# Editing a nanobody against signal recognition particle 19 kDa protein

The target was the signal recognition particle 19 kDa protein from the TACK group.

Target sequence: MDRGEGKLRERNYKILYPVYFDAKATRSEGRRVPLNLAVKRPKADDILIALRKMGIKAEISGESHPSRWFRREGRVIAETNMKKTYLIREVAKKLKEAYILEENRKDRESY

Starting nanobody, numbered sequentially rather than by an antibody scheme: EVQLVESGGGLVQPGGSLRLSCAASGFTFDDYAMSWVRQAPGKGLEWVAVINSRIGLTDYVDSVKGRFTISRDNAKKSLYLQMNSLRAEDTAVYYCARLNHVSSSYLDGIDVRGQGTLVTVSS

The two are predicted to dock like this:
Amino acid sequence: MDRGEGKLRERNYKILYPVYFDAKATRSEGRRVPLNLAVKRPKADDILIALRKMGIKAEISGESHPSRWFRREGRVIAETNMKKTYLIREVAKKLKEAYILEENRKDRESY
Amino acid sequence: EVQLVESGGGLVQPGGSLRLSCAASGFTFDDYAMSWVRQAPGKGLEWVAVINSRIGLTDYVDSVKGRFTISRDNAKKSLYLQMNSLRAEDTAVYYCARLNHVSSSYLDGIDVRGQGTLVTVSS
């Protein structure tokens, strides 16, 4: 009777860091995707929006700390049964699509 | 002085369209995620749409998907909400909001909100 209660109370979560997706980071520094899926200057806010668009409940750790450096360096907690390696790959795809569009508009500004 | 000033609300018939605007001043607009939230008569604040500092990452509450489009113009420091196929249940005061951070509710991170613009959808 209460086996469903145990399952309902268990939460499976994965922690995602912006560095996982960062084209400027080496793998030893924390990048977890190949460079062709990495993006420039990923932010925790970007990861959270990507997860929400995937239908995955998520929040940024330390939401009560409104520092902008914390928003860049923070971590995102995703509530999902998805395997972490697959989750990272799917988030990377969504970030890459958005970042490619943004990078194309900003290429002239980076000079 | 951080300010957000909404405009574009009004009375519209069901099925009609309306475009809300929000003029931002007093901060580096490009650095912030921005949101539209609304408050229907007698109800609490409800999140409608969010846009990060990048135009490709947006999200919407299910009830407005396919009908509303959030956008921003960083050169003009402006946020917009294009509302199509309006329904009576869209009647609310709509607020432009700056997000200090993006939360799972899209509400907890609001640190600046405008005074709002009233949208009334009535036959």

Every structure and outcome here reflects a computational prediction of the interface, not a laboratory measurement.

1. The first design changed the binder's asparagine 100 to arginine and serine 104 to isoleucine, both in CDR3. Asn100 had rested on target Pro66, while Ser104 touched target Glu59 and made a backbone hydrogen bond with target Arg52. Predicted affinity fell, so the starting nanobody remained the parent sequence. The binder could not be placed reliably, leaving no contacts to explain the loss.

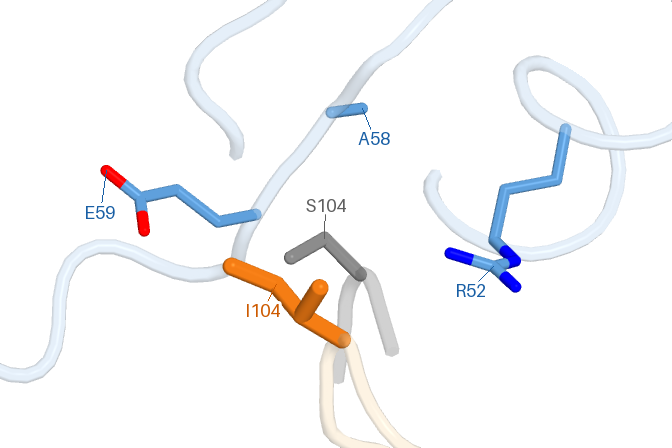
Serine 104 to isoleucine, with the old side chain in gray, the new one in orange and target Arg52, Ala58 and Glu59 in blue. In every panel, a dashed line is a polar contact in that particular model; the text counts only contacts that most of the models share.

2. In CDR2, asparagine 52 to serine shortened a residue that hydrogen bonded to target Asp46 and touched Ile49. Predicted affinity rose sharply, and this design became the parent sequence. In a shifted pose, Ser52 kept the hydrogen bond and lay against target Asp45 and Asp46. Binder Ala33 and Ser53 gained contacts with Asp45, and binder Val50 with Ile49. The smaller side chain probably let the loop settle against the two aspartates.

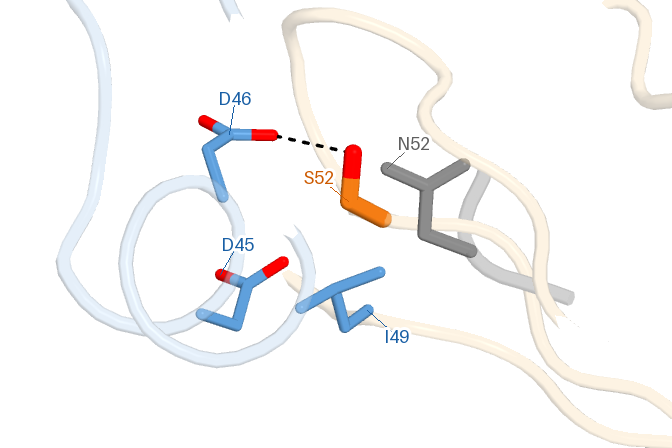
Asparagine 52 to serine, beside target Asp45, Asp46 and Ile49.

3. Serine 52 to histidine put a ring where the binder met target Asp45 and Asp46. The design was far inferior by the score and was dropped. No dependable model of the complex emerged, but histidine was plausibly too large for a site that favored serine over asparagine.

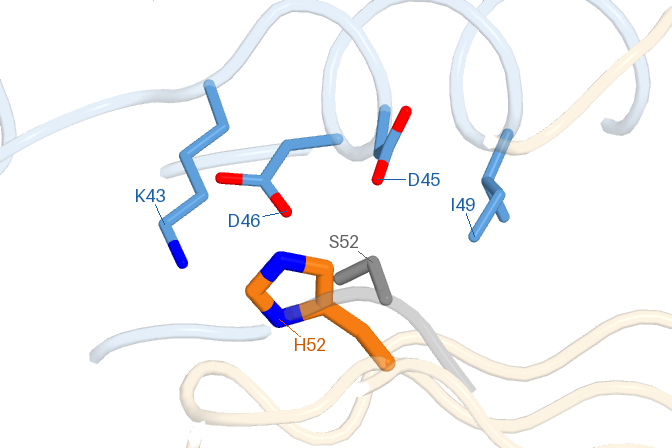
Serine 52 to histidine, with target Lys43, Asp45, Asp46 and Ile49.

4. Arginine 54 to glutamine removed a positive charge from a CDR2 residue that leaned on the target's positive Lys43 and made a backbone hydrogen bond with Asp46. The edit was predicted to be neutral and was not kept. Gln54 preserved both contacts, and binder Asp31 gained a salt bridge to Lys43. The neighboring like charges had apparently cost little.

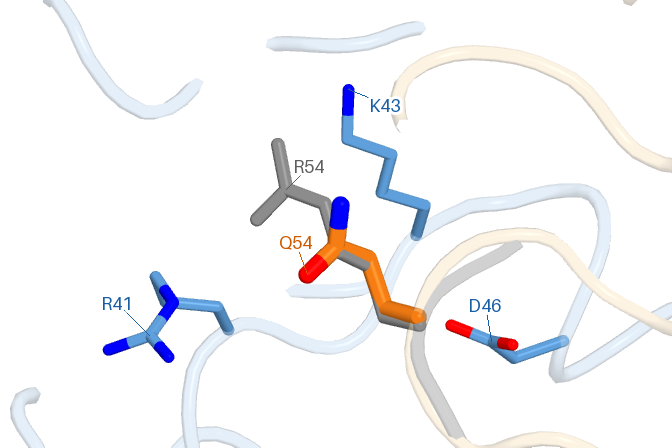
Arginine 54 to glutamine, near target Arg41, Lys43 and Asp46.

5. Alanine 33 to asparagine, in CDR1, came with serine 52 to threonine. Both old residues touched target Asp45, and Ser52 also hydrogen bonded to target Asp46. Predicted affinity decreased, and the parent sequence stood. Asn33 hydrogen bonded to Asp45 and Thr52 to Asp46, but binder Ser53 lost its bonds to Asp45. Added bulk may have disturbed the loop's fit, though neither edit could be blamed alone.

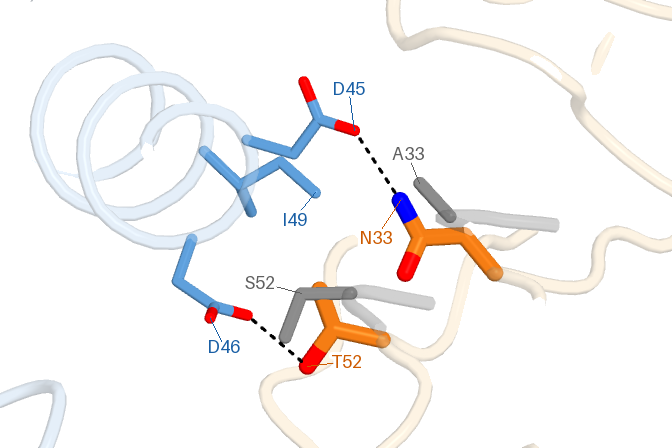
Serine 52 to threonine and alanine 33 to asparagine, with target Asp45, Asp46 and Ile49.

6. This design combined leucine 57 to valine in CDR2 with serine 103 to threonine in CDR3. Leu57 had covered a hydrophobic patch of target Ile49, Ala50, Leu95 and Ala98, while Ser103 only grazed target Leu48. The pair was predicted to be beneficial, and both edits entered the parent sequence. Val57 kept the patch except for Leu95, Thr103 made no lasting contact, and binder Asp31 formed a salt bridge with target Lys43. A compact hydrophobic residue may have suited the patch better, but the edits were never separated.

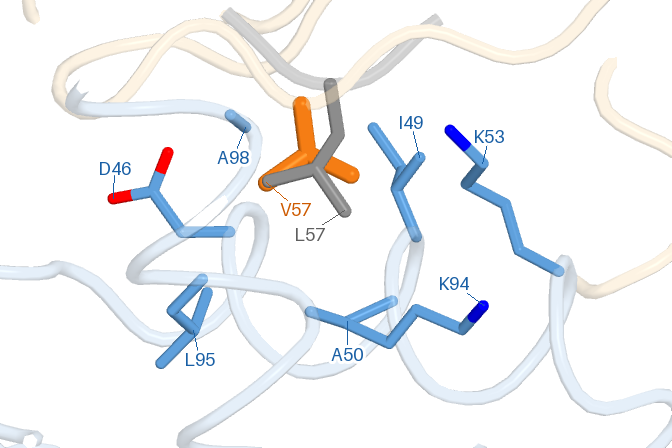
Leucine 57 to valine, among target Ile49, Ala50, Leu95 and Ala98.

7. Arginine 54 to glutamine was tried on the new parent sequence, where Arg54 still lay against target Lys43 and had a backbone hydrogen bond with Asp46. Predicted affinity held steady, and the edit was left out. Glutamine made the same contacts, suggesting that they did not require arginine.

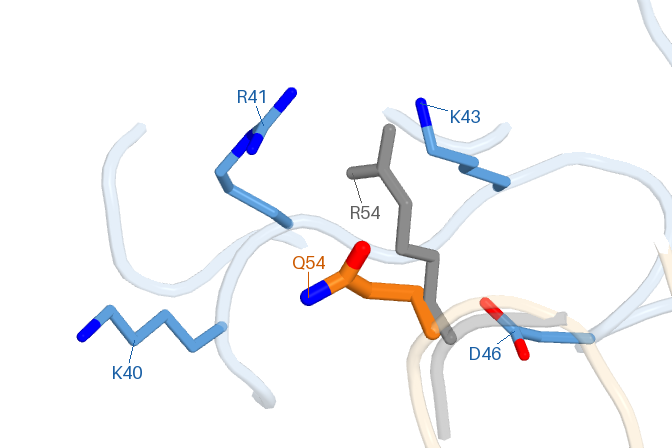
Arginine 54 to glutamine, with target Lys40, Arg41, Lys43 and Asp46.

8. Next came arginine 54 to glycine, removing the side chain beside target Lys43, and valine 102 to leucine, enlarging a CDR3 residue that sat on target Leu48 and Ile49. Predicted affinity increased, and both edits were carried forward. Gly54 retained the backbone bond with target Asp46, while Leu102 only brushed target Ile60. Binder Asp30 gained a backbone hydrogen bond with Lys43, and binder Val57 reached Asp46. Glycine may have eased the CDR2 turn into place, although its share of the gain was not isolated.

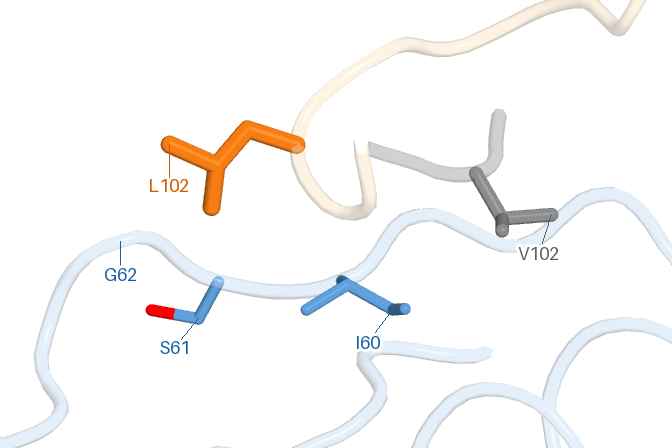
Valine 102 to leucine, with the old binder laid onto the new pose near target Ile60, Ser61 and Gly62.

9. Serine 53 to tyrosine and valine 57 to phenylalanine brought aromatic rings into CDR2. Ser53 had hydrogen bonded to target Asp45, and Val57 had touched target Asp46, Ile49, Ala50 and Ala98. Predicted affinity fell steeply, and neither edit was kept. Phe57 additionally reached target Lys53, Lys94 and Leu95, but Tyr53 lay against Asp45 without serine's bonds, and binder Asp30 and Asp31 lost their links to target Lys43. Broader contact apparently could not replace those polar interactions.

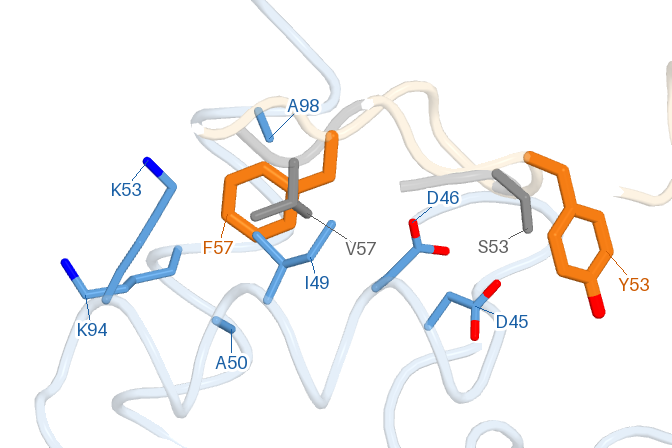
Valine 57 to phenylalanine and serine 53 to tyrosine, with target Asp45, Ile49, Lys53 and Ala98.

10. Alanine 33 to valine was paired with histidine 101 to glutamate. Ala33 had touched target Asp45 and shared a backbone hydrogen bond with it, whereas His101 in CDR3 had no stable partner. By the score, the design was level with the parent sequence, which stayed. Val33 contacted target Asp45 and Ile49, and Glu101 skimmed target Glu63. The loss of CDR1's links to target Lys43 may have offset the added packing.

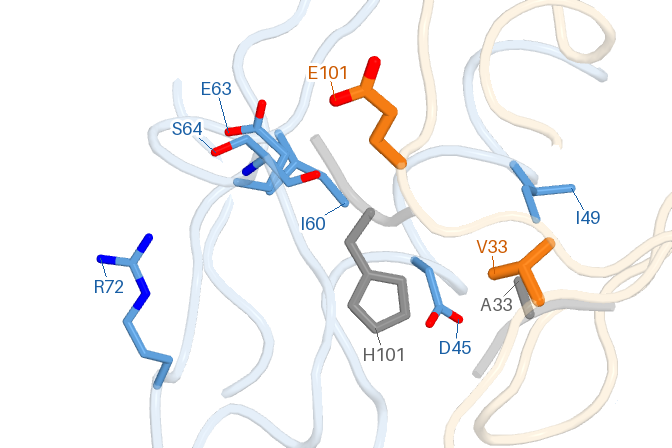
Alanine 33 to valine and histidine 101 to glutamate, with target Asp45, Ile49 and Glu63.

11. The edits here were tyrosine 32 to asparagine, at a CDR1 position in faint contact with target Asp45, and valine 57 to lysine, on the target's hydrophobic patch. Together they were predicted to be deleterious and were discarded. Asn32 had no consistent contact. Lys57 hydrogen bonded to the backbone of target Lys94 but sat near target Lys53, and binder Gly54 lost its bond with target Asp46. A long, positive side chain probably fitted poorly on this lysine-edged patch, though Asn32 may have contributed.

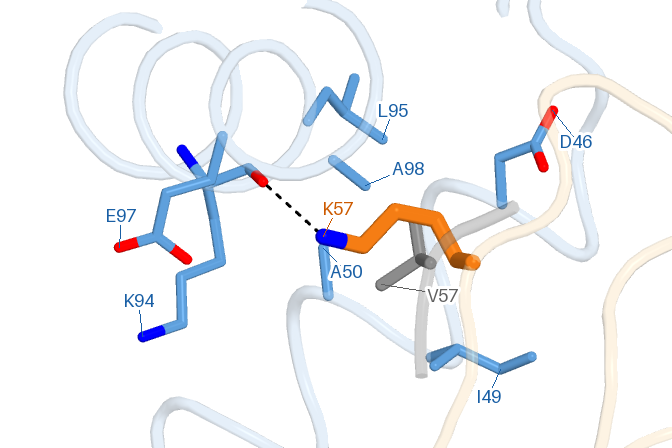
Valine 57 to lysine, among target Asp46, Ile49, Lys94, Leu95 and Ala98.

12. Aspartate 31 to glutamate lengthened the CDR1 side chain that formed a salt bridge with target Lys43. Predicted affinity was essentially unchanged, so aspartate stayed. Glu31 made only glancing contact with Lys43, which suggested that this bridge contributed little.

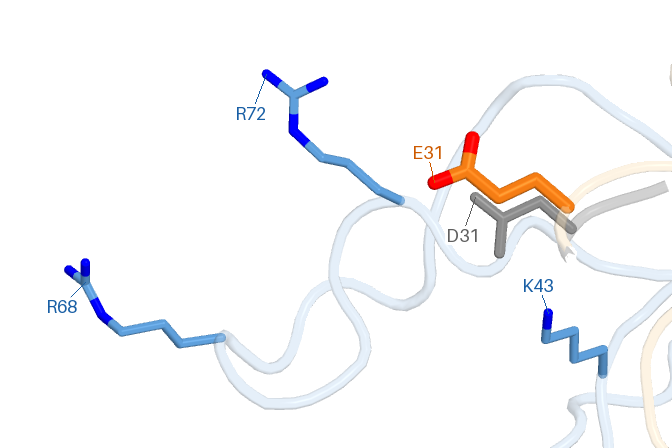
Aspartate 31 to glutamate, near target Lys43, Arg68 and Arg72.

13. Aspartate 30 to tyrosine and aspartate 59 to glutamine each removed a negative charge from the binder. Asp30 had a backbone hydrogen bond with target Lys43, and Asp59 rested against target Lys53. The combination was predicted to be neutral and was not adopted. Tyr30 kept the bond, as expected if it came from the main chain, and Gln59 touched target Arg52 and Lys53. Neither charge seemed essential.

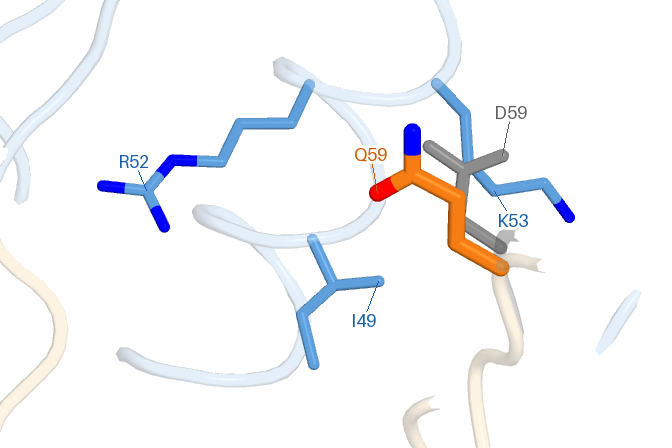
Aspartate 59 to glutamine, beside target Ile49, Arg52 and Lys53.

14. Serine 53 to glutamate replaced the CDR2 residue that held target Asp45 through backbone and side-chain hydrogen bonds. A large decrease in predicted affinity followed, and serine was retained. Glu53 lost those bonds and put its negative charge next to Asp45. Binder Gly54 also let go of target Asp46, as did binder Asp30 and Asp31 of target Lys43. Repulsion was a likely factor, but the design with uncharged tyrosine here also fared badly, pointing to serine's size and hydrogen bonding as well.

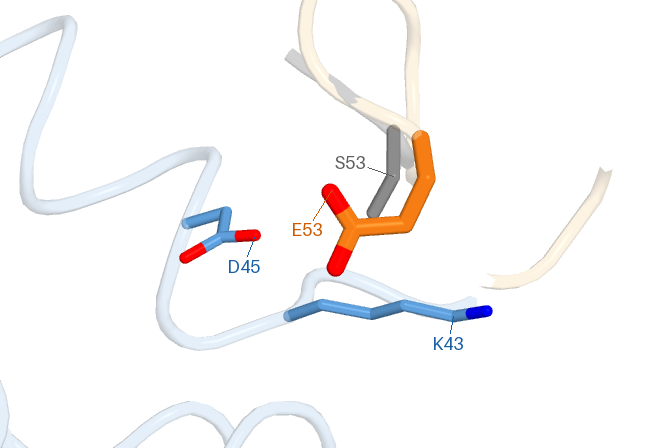
Serine 53 to glutamate, with target Lys43 and Asp45.

15. In CDR3, serine 105 to aspartate accompanied aspartate 108 to glutamine. Ser105 had lightly touched target Arg52, and Asp108 had no regular partner. Predicted affinity hardly moved, leaving the parent sequence in place. Neither new residue engaged the target consistently. Binder Asp59 gained a salt bridge to Arg52 while binder Thr103 lost its backbone bond there, perhaps an even trade.

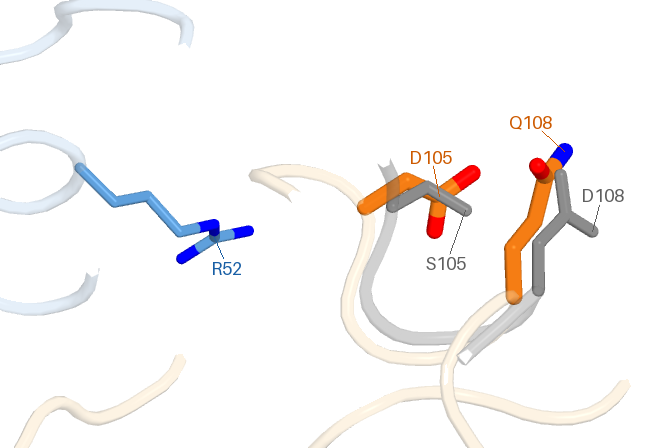
Serine 105 to aspartate and aspartate 108 to glutamine, with target Arg52.

16. Tyrosine 32 to tryptophan and glycine 56 to lysine enlarged two binder residues. Tyr32 had grazed target Asp45, and Gly56 in CDR2 had grazed target Asp46 and Ala98. The design was neither superior nor inferior by the score and was set aside. Trp32 remained in marginal contact, while Lys56 lay against target Glu102 without forming a salt bridge. Both positions seemed to have room to spare.

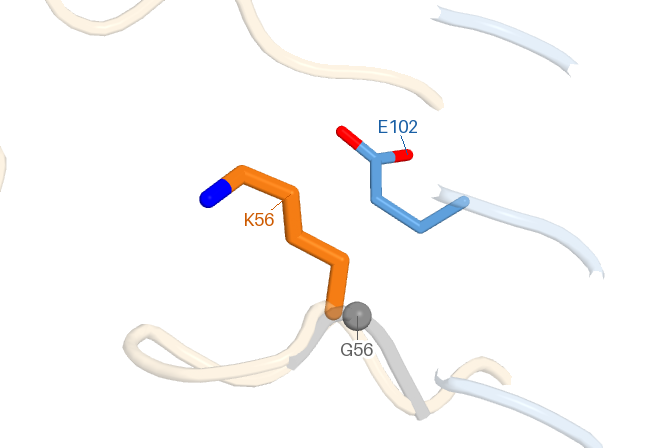
Glycine 56 to lysine, beside target Glu102.

17. Tyrosine 32 to tryptophan appeared again, now with isoleucine 51 to tyrosine in CDR2. The old residues had only just reached target Asp45 and Ile49, respectively. These edits were predicted to be neutral, and neither was carried forward. Trp32 had no persistent contact, and Tyr51 hydrogen bonded to target Glu102. Such a bond may gain little when it merely replaces bonds to water.

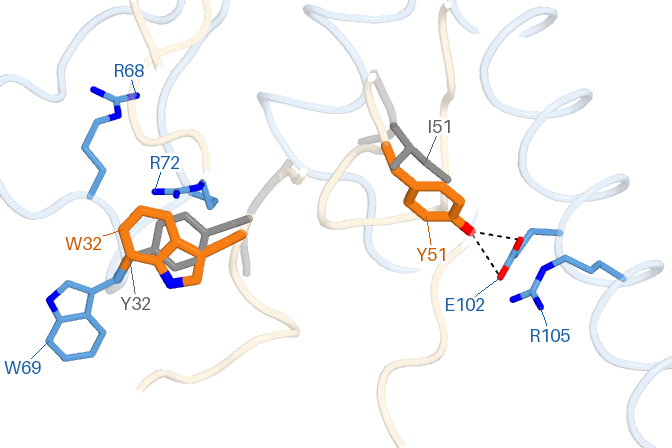
Isoleucine 51 to tyrosine and tyrosine 32 to tryptophan, with target Arg68, Trp69, Glu102 and Arg105.

18. Threonine 28 to glutamate and alanine 33 to isoleucine both altered CDR1. Thr28 had no settled contact, while Ala33 sat against target Asp45. Predicted affinity stayed about the same, and the parent sequence was retained. Like valine before it, Ile33 touched target Asp45 and Ile49 but lacked alanine's backbone hydrogen bond. The position appeared to accept larger hydrophobic residues without rewarding them.

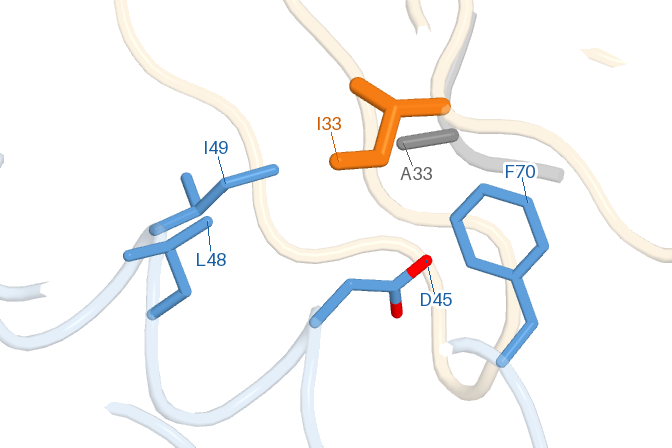
Alanine 33 to isoleucine, among target Asp45, Leu48, Ile49 and Phe70.

19. Serine 105 to aspartate was tested alone, at the CDR3 position that brushed target Arg52. It had no appreciable effect on predicted affinity and was not kept. Despite their opposite charges, Asp105 did not pair with Arg52. Binder Asp59 did, and binder Leu102 formed a main-chain hydrogen bond with target Ile60, but CDR1's links to target Lys43 disappeared. These changes may have cancelled out.

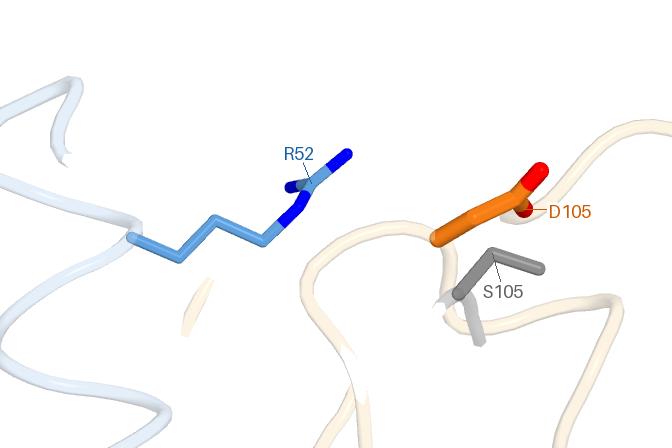
Serine 105 to aspartate, near target Arg52.

The best design overall was design 8, whose predicted affinity was far above that of the starting nanobody and whose interface was modelled with confidence. It carried asparagine 52 to serine, arginine 54 to glycine, leucine 57 to valine, valine 102 to leucine and serine 103 to threonine.

Final sequence: EVQLVESGGGLVQPGGSLRLSCAASGFTFDDYAMSWVRQAPGKGLEWVAVISSGIGVTDYVDSVKGRFTISRDNAKKSLYLQMNSLRAEDTAVYYCARLNHLTSSYLDGIDVRGQGTLVTVSS

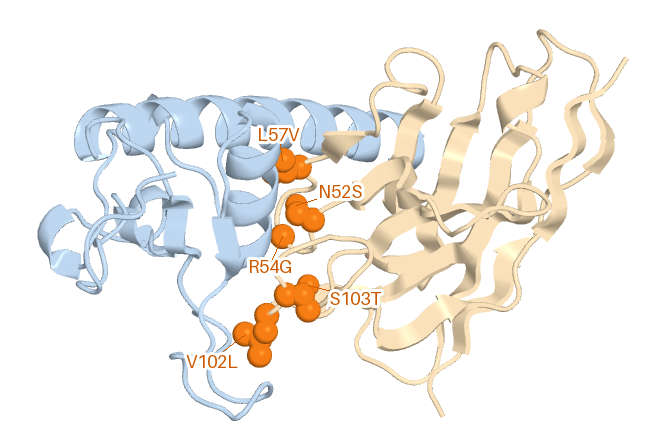
The whole final complex, with the target in pale blue, the binder in pale orange and the side chains that differ from the start as orange spheres.

Against this target, the predictions favored a compact CDR2 fitted around the target's Asp45 and Asp46. Binder positions 52 and 53 did best with serine, which is small and able to donate a hydrogen bond to a carboxylate. Ser52 was the only gain traced to a single edit. Position 54 kept its backbone bond as arginine, glutamine or glycine, with glycine in the best design. Hydrophobic contacts surrounded this polar core: binder Ile55 lay on target Val39, Leu95 and Tyr99, and binder Val50 and Tyr106 on target Ile49. At binder position 57, the favored designs had a modest hydrophobic side chain, valine, against target Ile49, Ala50 and Ala98.

The predictions disfavored larger residues at binder positions 52 and 53, especially histidine at 52 or an acid facing target Asp45. Phenylalanine or lysine at 57, and arginine at 100 with isoleucine at 104, also looked worth avoiding, though that evidence came from paired edits. Most changes in CDR1 and around the margins made little difference, so the predictions favored preserving the small CDR2 residues and their hydrogen bonds over adding contacts elsewhere.